The starting design was an 87-residue minibinder modelled against a ketopantoate reductase family protein from Actinomycetes, lying across a largely helical patch of its surface.

Target: MGPNQRHCSSVQTSCIPHSALANVTQDMWEKWVFMAAGGAVTVLLGGPVGEVVAAADGLGTIEAIIAEACAVAEGAGHPLWAAAVDRIRMTITQPGSPFTTSMYRDFATGRSTEVEPILGALLDEARVHGVDTPLLASAAVRLRVHEAALEMVR

Starting binder: MEELKEKVRELLERLEREYPNYKSKKEMVESLSKEDLEILMEFLINFDIEDYIEFSKELDLGEFFKDLMEVIAGYLIVKFLRKYEKQ

Predicted complex (target, then binder):
Amino acid sequence: MGPNQRHCSSVQTSCIPHSALANVTQDMWEKWVFMAAGGAVTVLLGGPVGEVVAAADGLGTIEAIIAEACAVAEGAGHPLWAAAVDRIRMTITQPGSPFTTSMYRDFATGRSTEVEPILGALLDEARVHGVDTPLLASAAVRLRVHEAALEMVR
Amino acid sequence: MEELKEKVRELLERLEREYPNYKSKKEMVESLSKEDLEILMEFLINFDIEDYIEFSKELDLGEFFKDLMEVIAGYLIVKFLRKYEKQ
């Protein structure tokens, strides 16, 4: 490869230098994993993180969901740094935390959820890379059943 | 960094006022101008998870911000990553 080339996106006006691309890519995977895992935790387990942590087996199940999402990133060739995984874990395993996601809040209030952009897309990555994600898939199925019910009323 | 936060705050105030005109957050995101998307993408690139969480606590519209950014993340992050993997 010759000198660094910038990558341009159709949704941004600036180019990212090729030498910085790996850091931005890692950061984007971290954000994706965080949003997908947090969404799956709150939707599948049915409440804010603090309530899930307080329930028997709740903490272990959160850890399993994080591990699935991280395994997708690893399978795609972008394993998260230990510090990134720690940041995610600290946020969604915090005792007493009122943390929820928009997927959960929409689901809990009977609104349409945006399951496919974050969770659905991550499941597509899991399929492509042969990564087993039964917990993430279960959360997505719950949201998809909800979406189908909303569409029938329309 | 403080200038970017202010741009995002102003954008959120406008979008919150406009939101009743849309059926969903997805519809609103699909209608965003190139300028709006550039502000939001610049924010997404420059703020880590901790900054994102702390900024959302500073906003009167923090929950709207979190909801919007989750939808935007699905569109922009996935598009961004897939563009790089093709090259």

Binder helix 5 supplied most of the interface. Its I77, V78, F80 and L81 covered a hydrophobic surface around target M28 and W32, while D67 and E70 made polar contacts with target R105 and S102. Helix 3 also met target M28, and helix 4 reached target F34. All structures and effects on binding described here were computed, not measured, and may be mistaken.

## Variant 1

The binder replacements L44→F + K66→Y + G74→A changed a leucine resting against target M28 and K31, a lysine grazing target R105, and a glycine beside target P117 and I118. The variant ranked far lower than the start, which remained the current lead. It could not be placed reliably, so no contacts explained the drop.

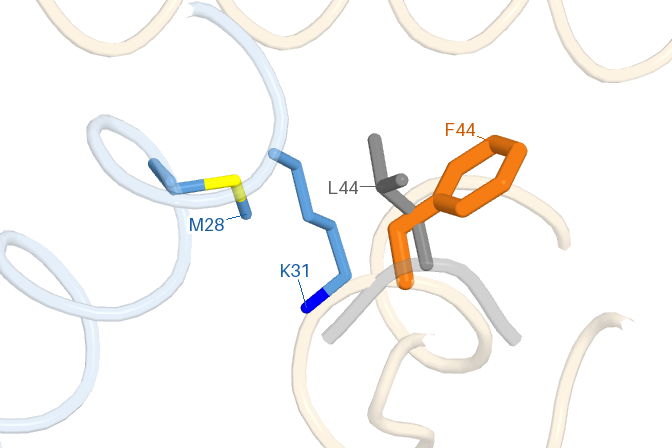
L44→F beside target M28 and K31, with the old side chain gray, the new one orange and target residues blue. Dashes in these pictures mark polar contacts in a single prediction; a bond that most other predictions lack is treated as absent in the text.

## Variant 2

D48→E lengthened a loop residue that brushed target K31. Predicted affinity was essentially unchanged, and the replacement was not kept. The glutamate lay near the like charge of target D27, apparently at little cost.

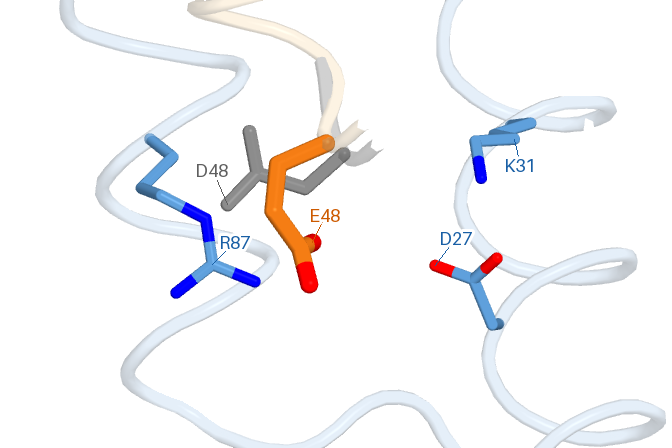
D48→E with target D27, K31 and R87.

## Variant 3

E70→M + F80→A + E85→N altered helix 5, where E70 hydrogen-bonded to target S102, F80 covered target V24 and M28, and E85 lay near target E125. The combination was predicted to weaken binding greatly. No dependable pose emerged, although removing both a polar anchor and an aromatic contact was a plausible cause.

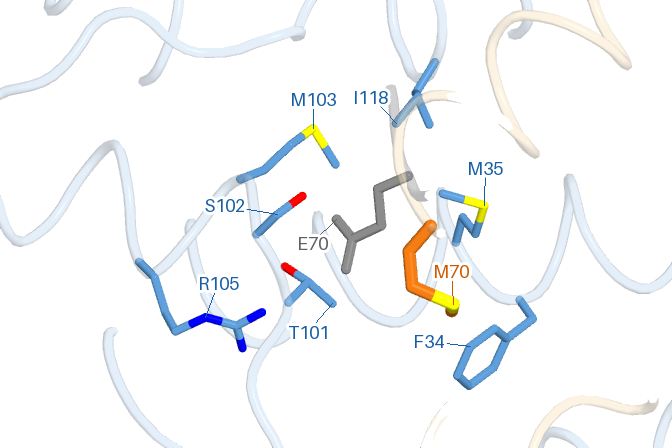
E70→M among target residues including T101, S102 and R105.

## Variant 4

In L44→F + E63→I + Y75→R + I77→V, the original L44 and I77 both touched target M28 and K31, E63 paired with target R105, and Y75 leaned on target P117. This was a poorer predicted binder. R75 gained a salt bridge to target E114, but binder K26 lost its backbone hydrogen bond there, the R105 salt bridge disappeared, and F44 lacked the leucine's packing. The losses presumably outweighed the gains.

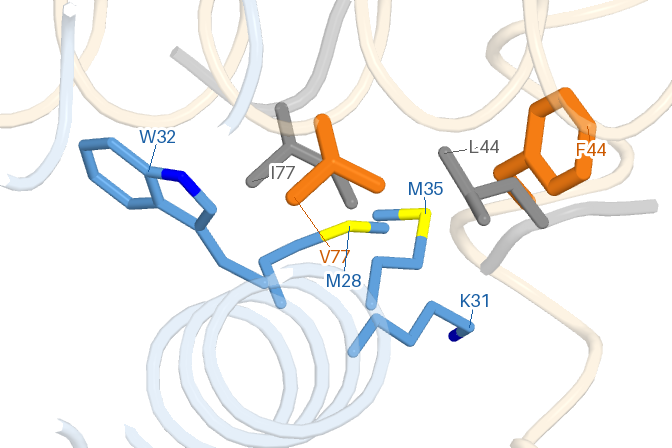
I77→V and L44→F with target M28, K31, W32 and M35.

## Variant 5

I49→L + Y52→F + K57→Q + E63→H centred on helix 4. I49 touched target E30, K31 and F34, Y52 and K57 had no persistent partner, and the loop residue E63 paired with target R105. Predicted affinity was much higher, and this became the current lead.

L49 additionally reached target A84 and I88, and F52 settled against target K31, F34 and M35. Unchanged neighbours joined in, with binder E50 forming a salt bridge to target R87 and I53 meeting target F34. Shedding the tyrosine hydroxyl may have let the helix engage this nonpolar patch more fully, though no replacement was tested alone.

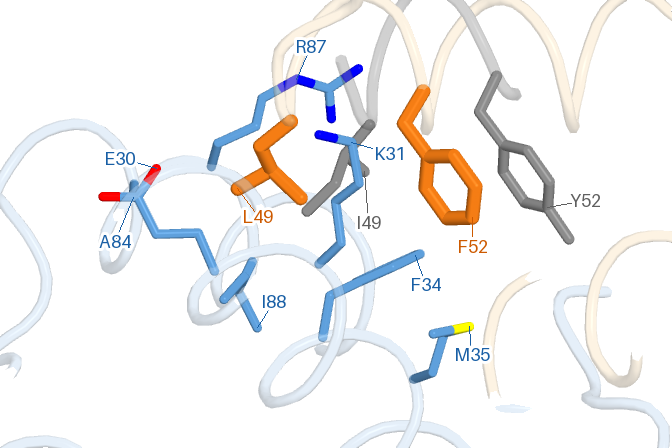
I49→L and Y52→F with target residues including F34, M35, A84 and I88.

## Variant 6

K66→Q removed a positive charge that skirted target R105. The ranking hardly moved, and the current lead stayed. Q66 only grazed target F99, T100 and R105, suggesting a peripheral position.

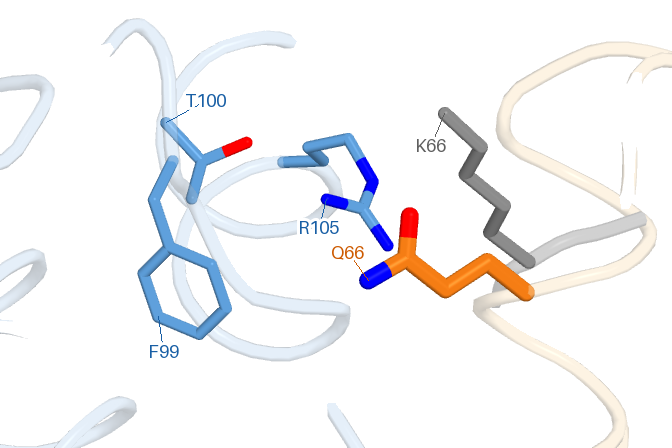
K66→Q near target F99, T100 and R105.

## Variant 7

L44→G deleted a helix 3 side chain lying against target M28. It was predicted to diminish binding sharply. The backbone hydrogen bond to target K31 survived, but the M28 contact vanished, as did binder R82's salt bridge to target E125. Lost packing, perhaps compounded by glycine's tendency to loosen helices, was the likely cause.

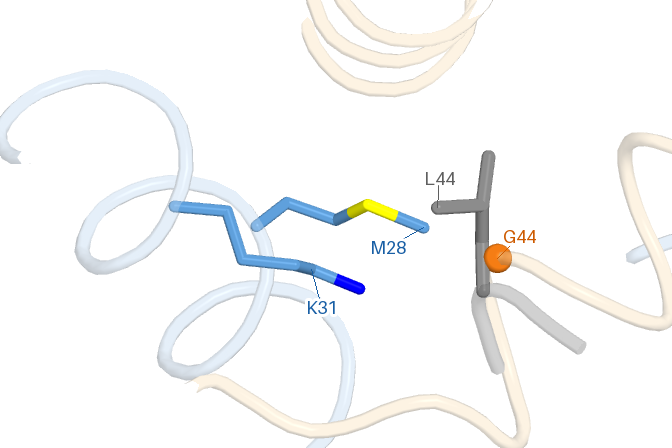
L44→G beside target M28 and K31.

## Variant 8

F52→Q + H63→D + G74→S + R82→Q affected the ring on target K31, F34 and M35, the histidine on target R105, the glycine near target I118, and a salt bridge to target E125. The variant ranked lower. In a shifted pose, S74 met target I118, but Q52 merely brushed target K31, and D63 and Q82 had no lasting partners. Loosening of helix 4 probably contributed, since L49 and I53 also lost contacts.

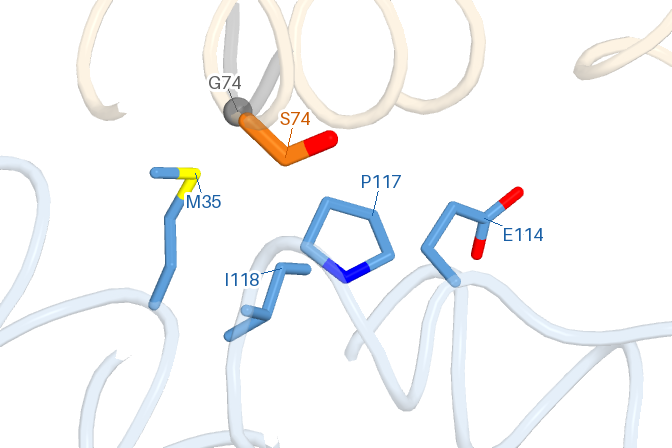
G74→S with target M35, E114, P117 and I118.

## Variant 9

I53→T put a smaller, polar residue where helix 4 touched target F34 and R87. Predicted affinity was far lower. The pose moved, T53 made no consistent contact, and binder E50 lost its salt bridge to target R87. The isoleucine seemed to hold its neighbours in place as well as burying its own surface.

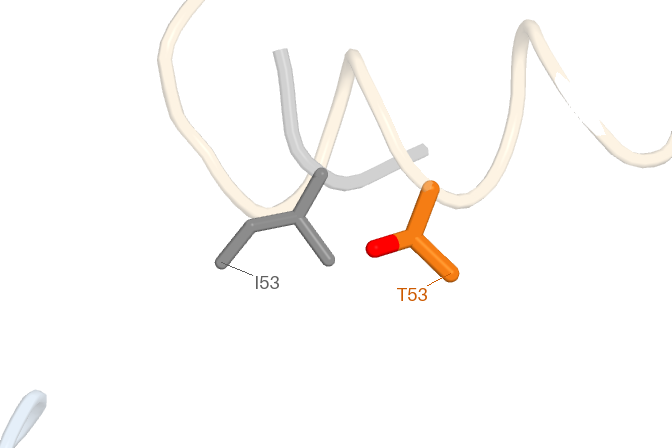
I53→T, with the old binder laid onto the new pose.

## Variant 10

F47→M changed a loop residue whose backbone hydrogen-bonded to target K31. The result was a comparable predicted binder and was not retained. That bond persisted while contacts elsewhere came and went, implying that the ring contributed little.

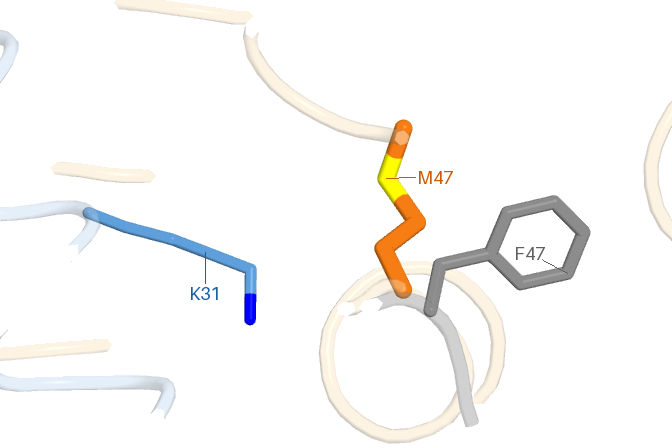
F47→M beside target K31.

## Variant 11

D48→V removed a charge at the fringe of target D27 and K31. It ranked about level with the current lead, which was kept. Valine rested against target D27, but a nonpolar group probably gains little beside a carboxylate.

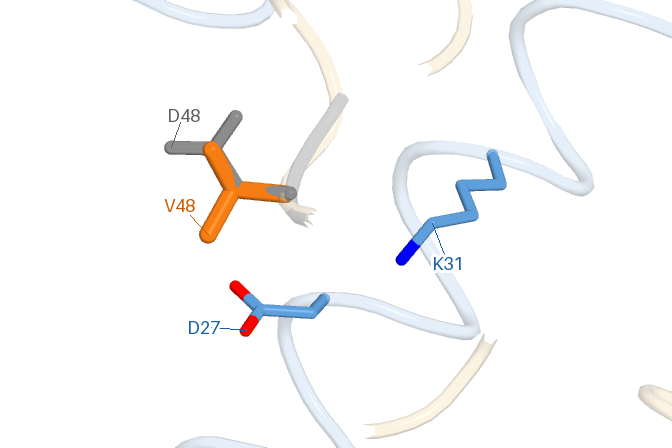
D48→V with target D27 and K31.

## Variant 12

I45→E + H63→S + K66→Q replaced an isoleucine on target V24, a histidine on target R105 and a lysine just reaching that arginine. The set was predicted to boost binding and became the current lead. E45 still touched target V24, S63 had no regular partner, and Q66 stayed marginal. These contacts did not explain the gain, and K66→Q alone had been neutral.

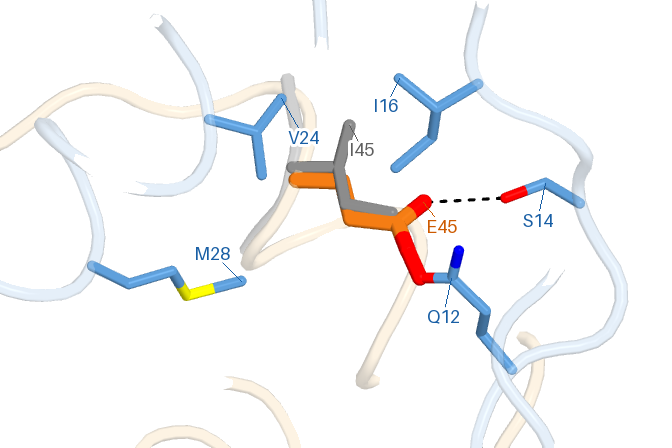
I45→E with target residues including I16, V24 and M28.

## Variant 13

E38→D + F47→N + G74→F changed a residue without a stable target contact, the loop position bonded to target K31, and the glycine close to target M35, P117 and I118. Predicted affinity was lower. Yet N47 added a hydrogen bond to target K31, and F74 pressed against target W32, M35 and I118. The ring may have crowded a close approach of helix 5, but its effect was not isolated.

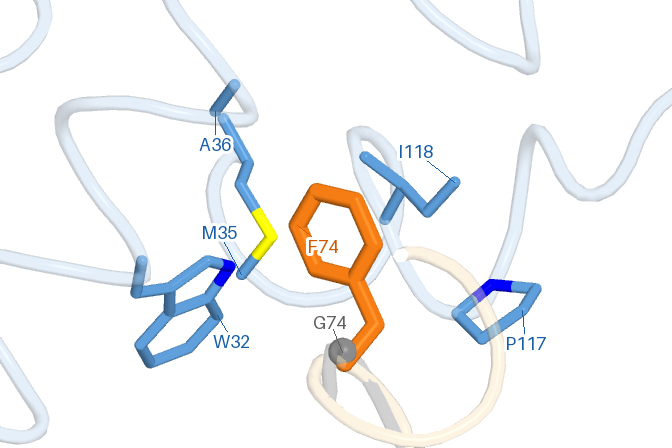
G74→F among target residues including W32, M35 and I118.

## Variant 14

E70→D shortened a side chain that touched target T101, hydrogen-bonded to the backbone and side chain of target S102, and paired with target R105. This was predicted to weaken binding. D70 still touched S102 but lost the hydrogen bonds and salt bridge. With charge preserved, the likely deficit was reach.

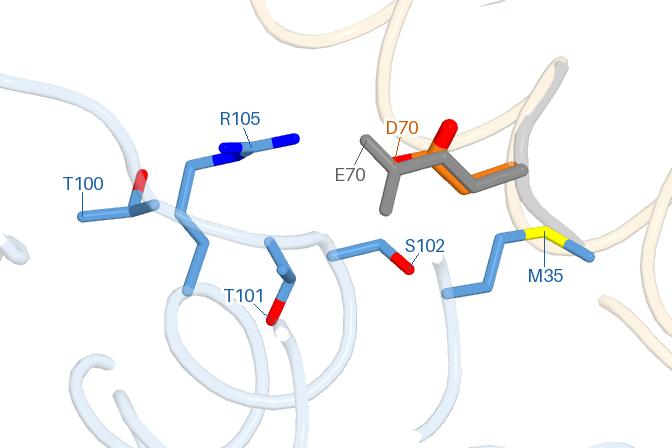
E70→D with target residues including T101, S102 and R105.

## Variant 15

Before S24→N + L44→I + F52→H + E85→M, binder S24 skimmed target E114, L44 lay on target M28, F52 covered target K31, F34 and M35, and E85 hydrogen-bonded to target H78. The variant was a much poorer predicted binder. Without a trustworthy pose, disturbed packing at binder positions 44 and 52 could only be suspected.

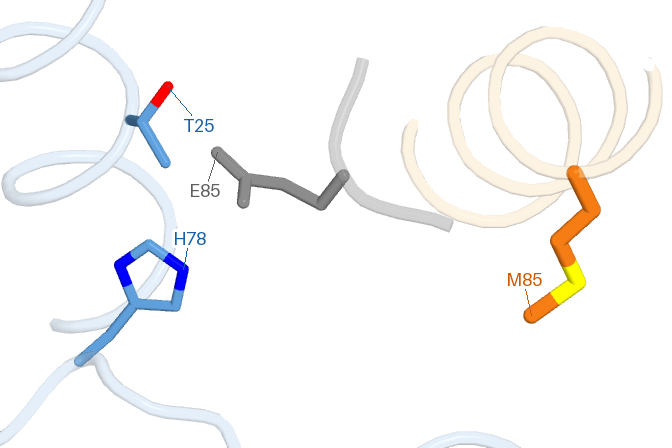
E85→M near target T25 and H78, with the variant laid onto the earlier design's pose.

## Variant 16

F47→S placed a small hydroxyl-bearing residue in the loop whose backbone bonded to target K31. It ranked higher and became the current lead. Serine kept that bond and added another to the same lysine. A polar partner for K31 probably helped, consistent with methionine's neutrality here. Asparagine had also bonded to it, but its accompanying replacements may have masked any benefit.

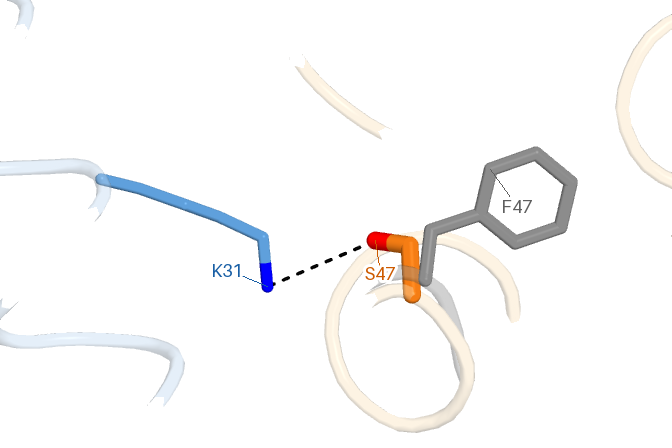
F47→S beside target K31.

## Variant 17

I77→W + V78→M + F80→L + L81→I reshaped the face of helix 5 covering target V24, M28, W29, W32 and their neighbours. Predicted affinity fell steeply. The binder shifted, L80 and I81 scarcely reached the target, and binder E70 lost its bonds to target R105 and the S102 backbone. All the new residues were hydrophobic, which suggested that this surface also demanded a matching shape.

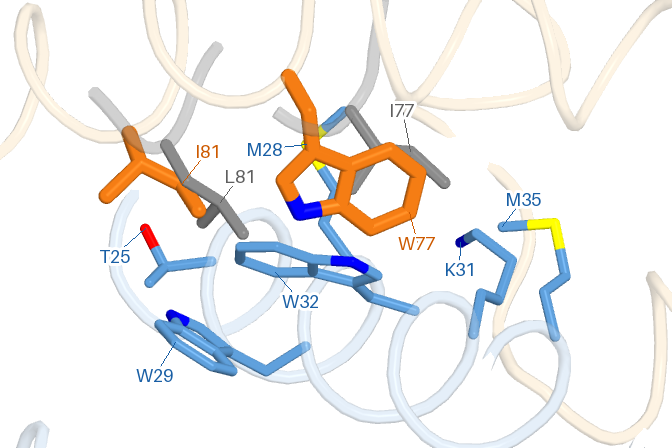
I77→W and L81→I with target residues including M28, W29 and W32.

## Variant 18

L44→G + E50→D + L81→F altered the leucine on target M28 and K31, the glutamate paired with target R87, and the leucine on target T25, M28, W29 and W32. The variant ranked far lower. D50 kept the salt bridge and F81 kept its partners, but G44 retained only its backbone bond, and binder I77 and V78 lost packing. Glycine had been costly alone and could account for much of the decline.

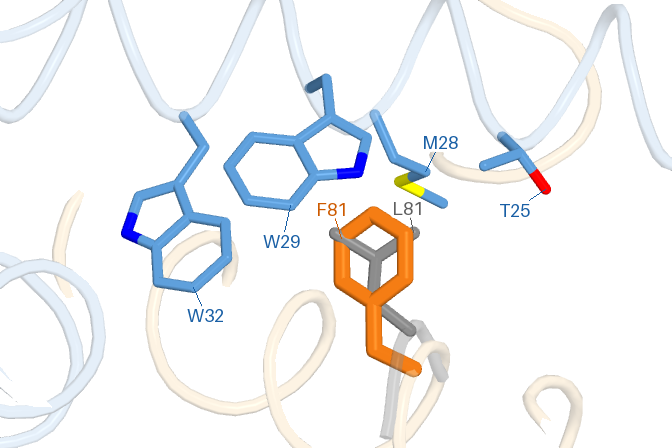
L81→F with target T25, M28, W29 and W32.

## The final design

Variant 16 was the best overall, ranking far higher than the start. It carried I45→E + F47→S + I49→L + Y52→F + K57→Q + E63→S + K66→Q.

Final binder: MEELKEKVRELLERLEREYPNYKSKKEMVESLSKEDLEILMEFLENSDLEDFIEFSQELDLGSFFQDLMEVIAGYLIVKFLRKYEKQ

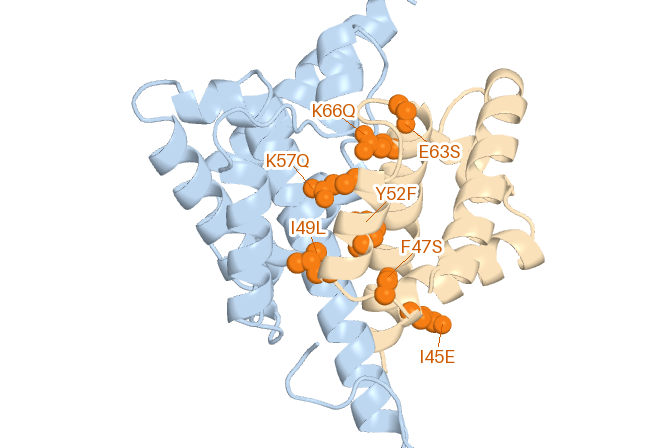
The final complex, with the target pale blue, the binder pale orange and side chains differing from the start as orange spheres.

The predictions favored closely fitted hydrophobic side chains along the target helix bearing M28, W32 and F34. Binder L44, I77, V78, F80 and L81 covered the region around target M28 and W32, while L49, F52 and I53 gathered around target F34. Among polar contacts, they favored a full-length glutamate at binder position 70 for target S102 and R105, and serine at 47 for target K31, with E50 paired to target R87.

Binder positions 48 and 66 tolerated the single replacements tried. The predictions argued against stripping the side chain from 44, making 53 smaller and polar, shortening 70, or reshaping the hydrophobic face of helix 5 wholesale. Polar replacements of F52 and anything larger than glycine at 74 also appeared only in poorer predicted binders, though always alongside other changes.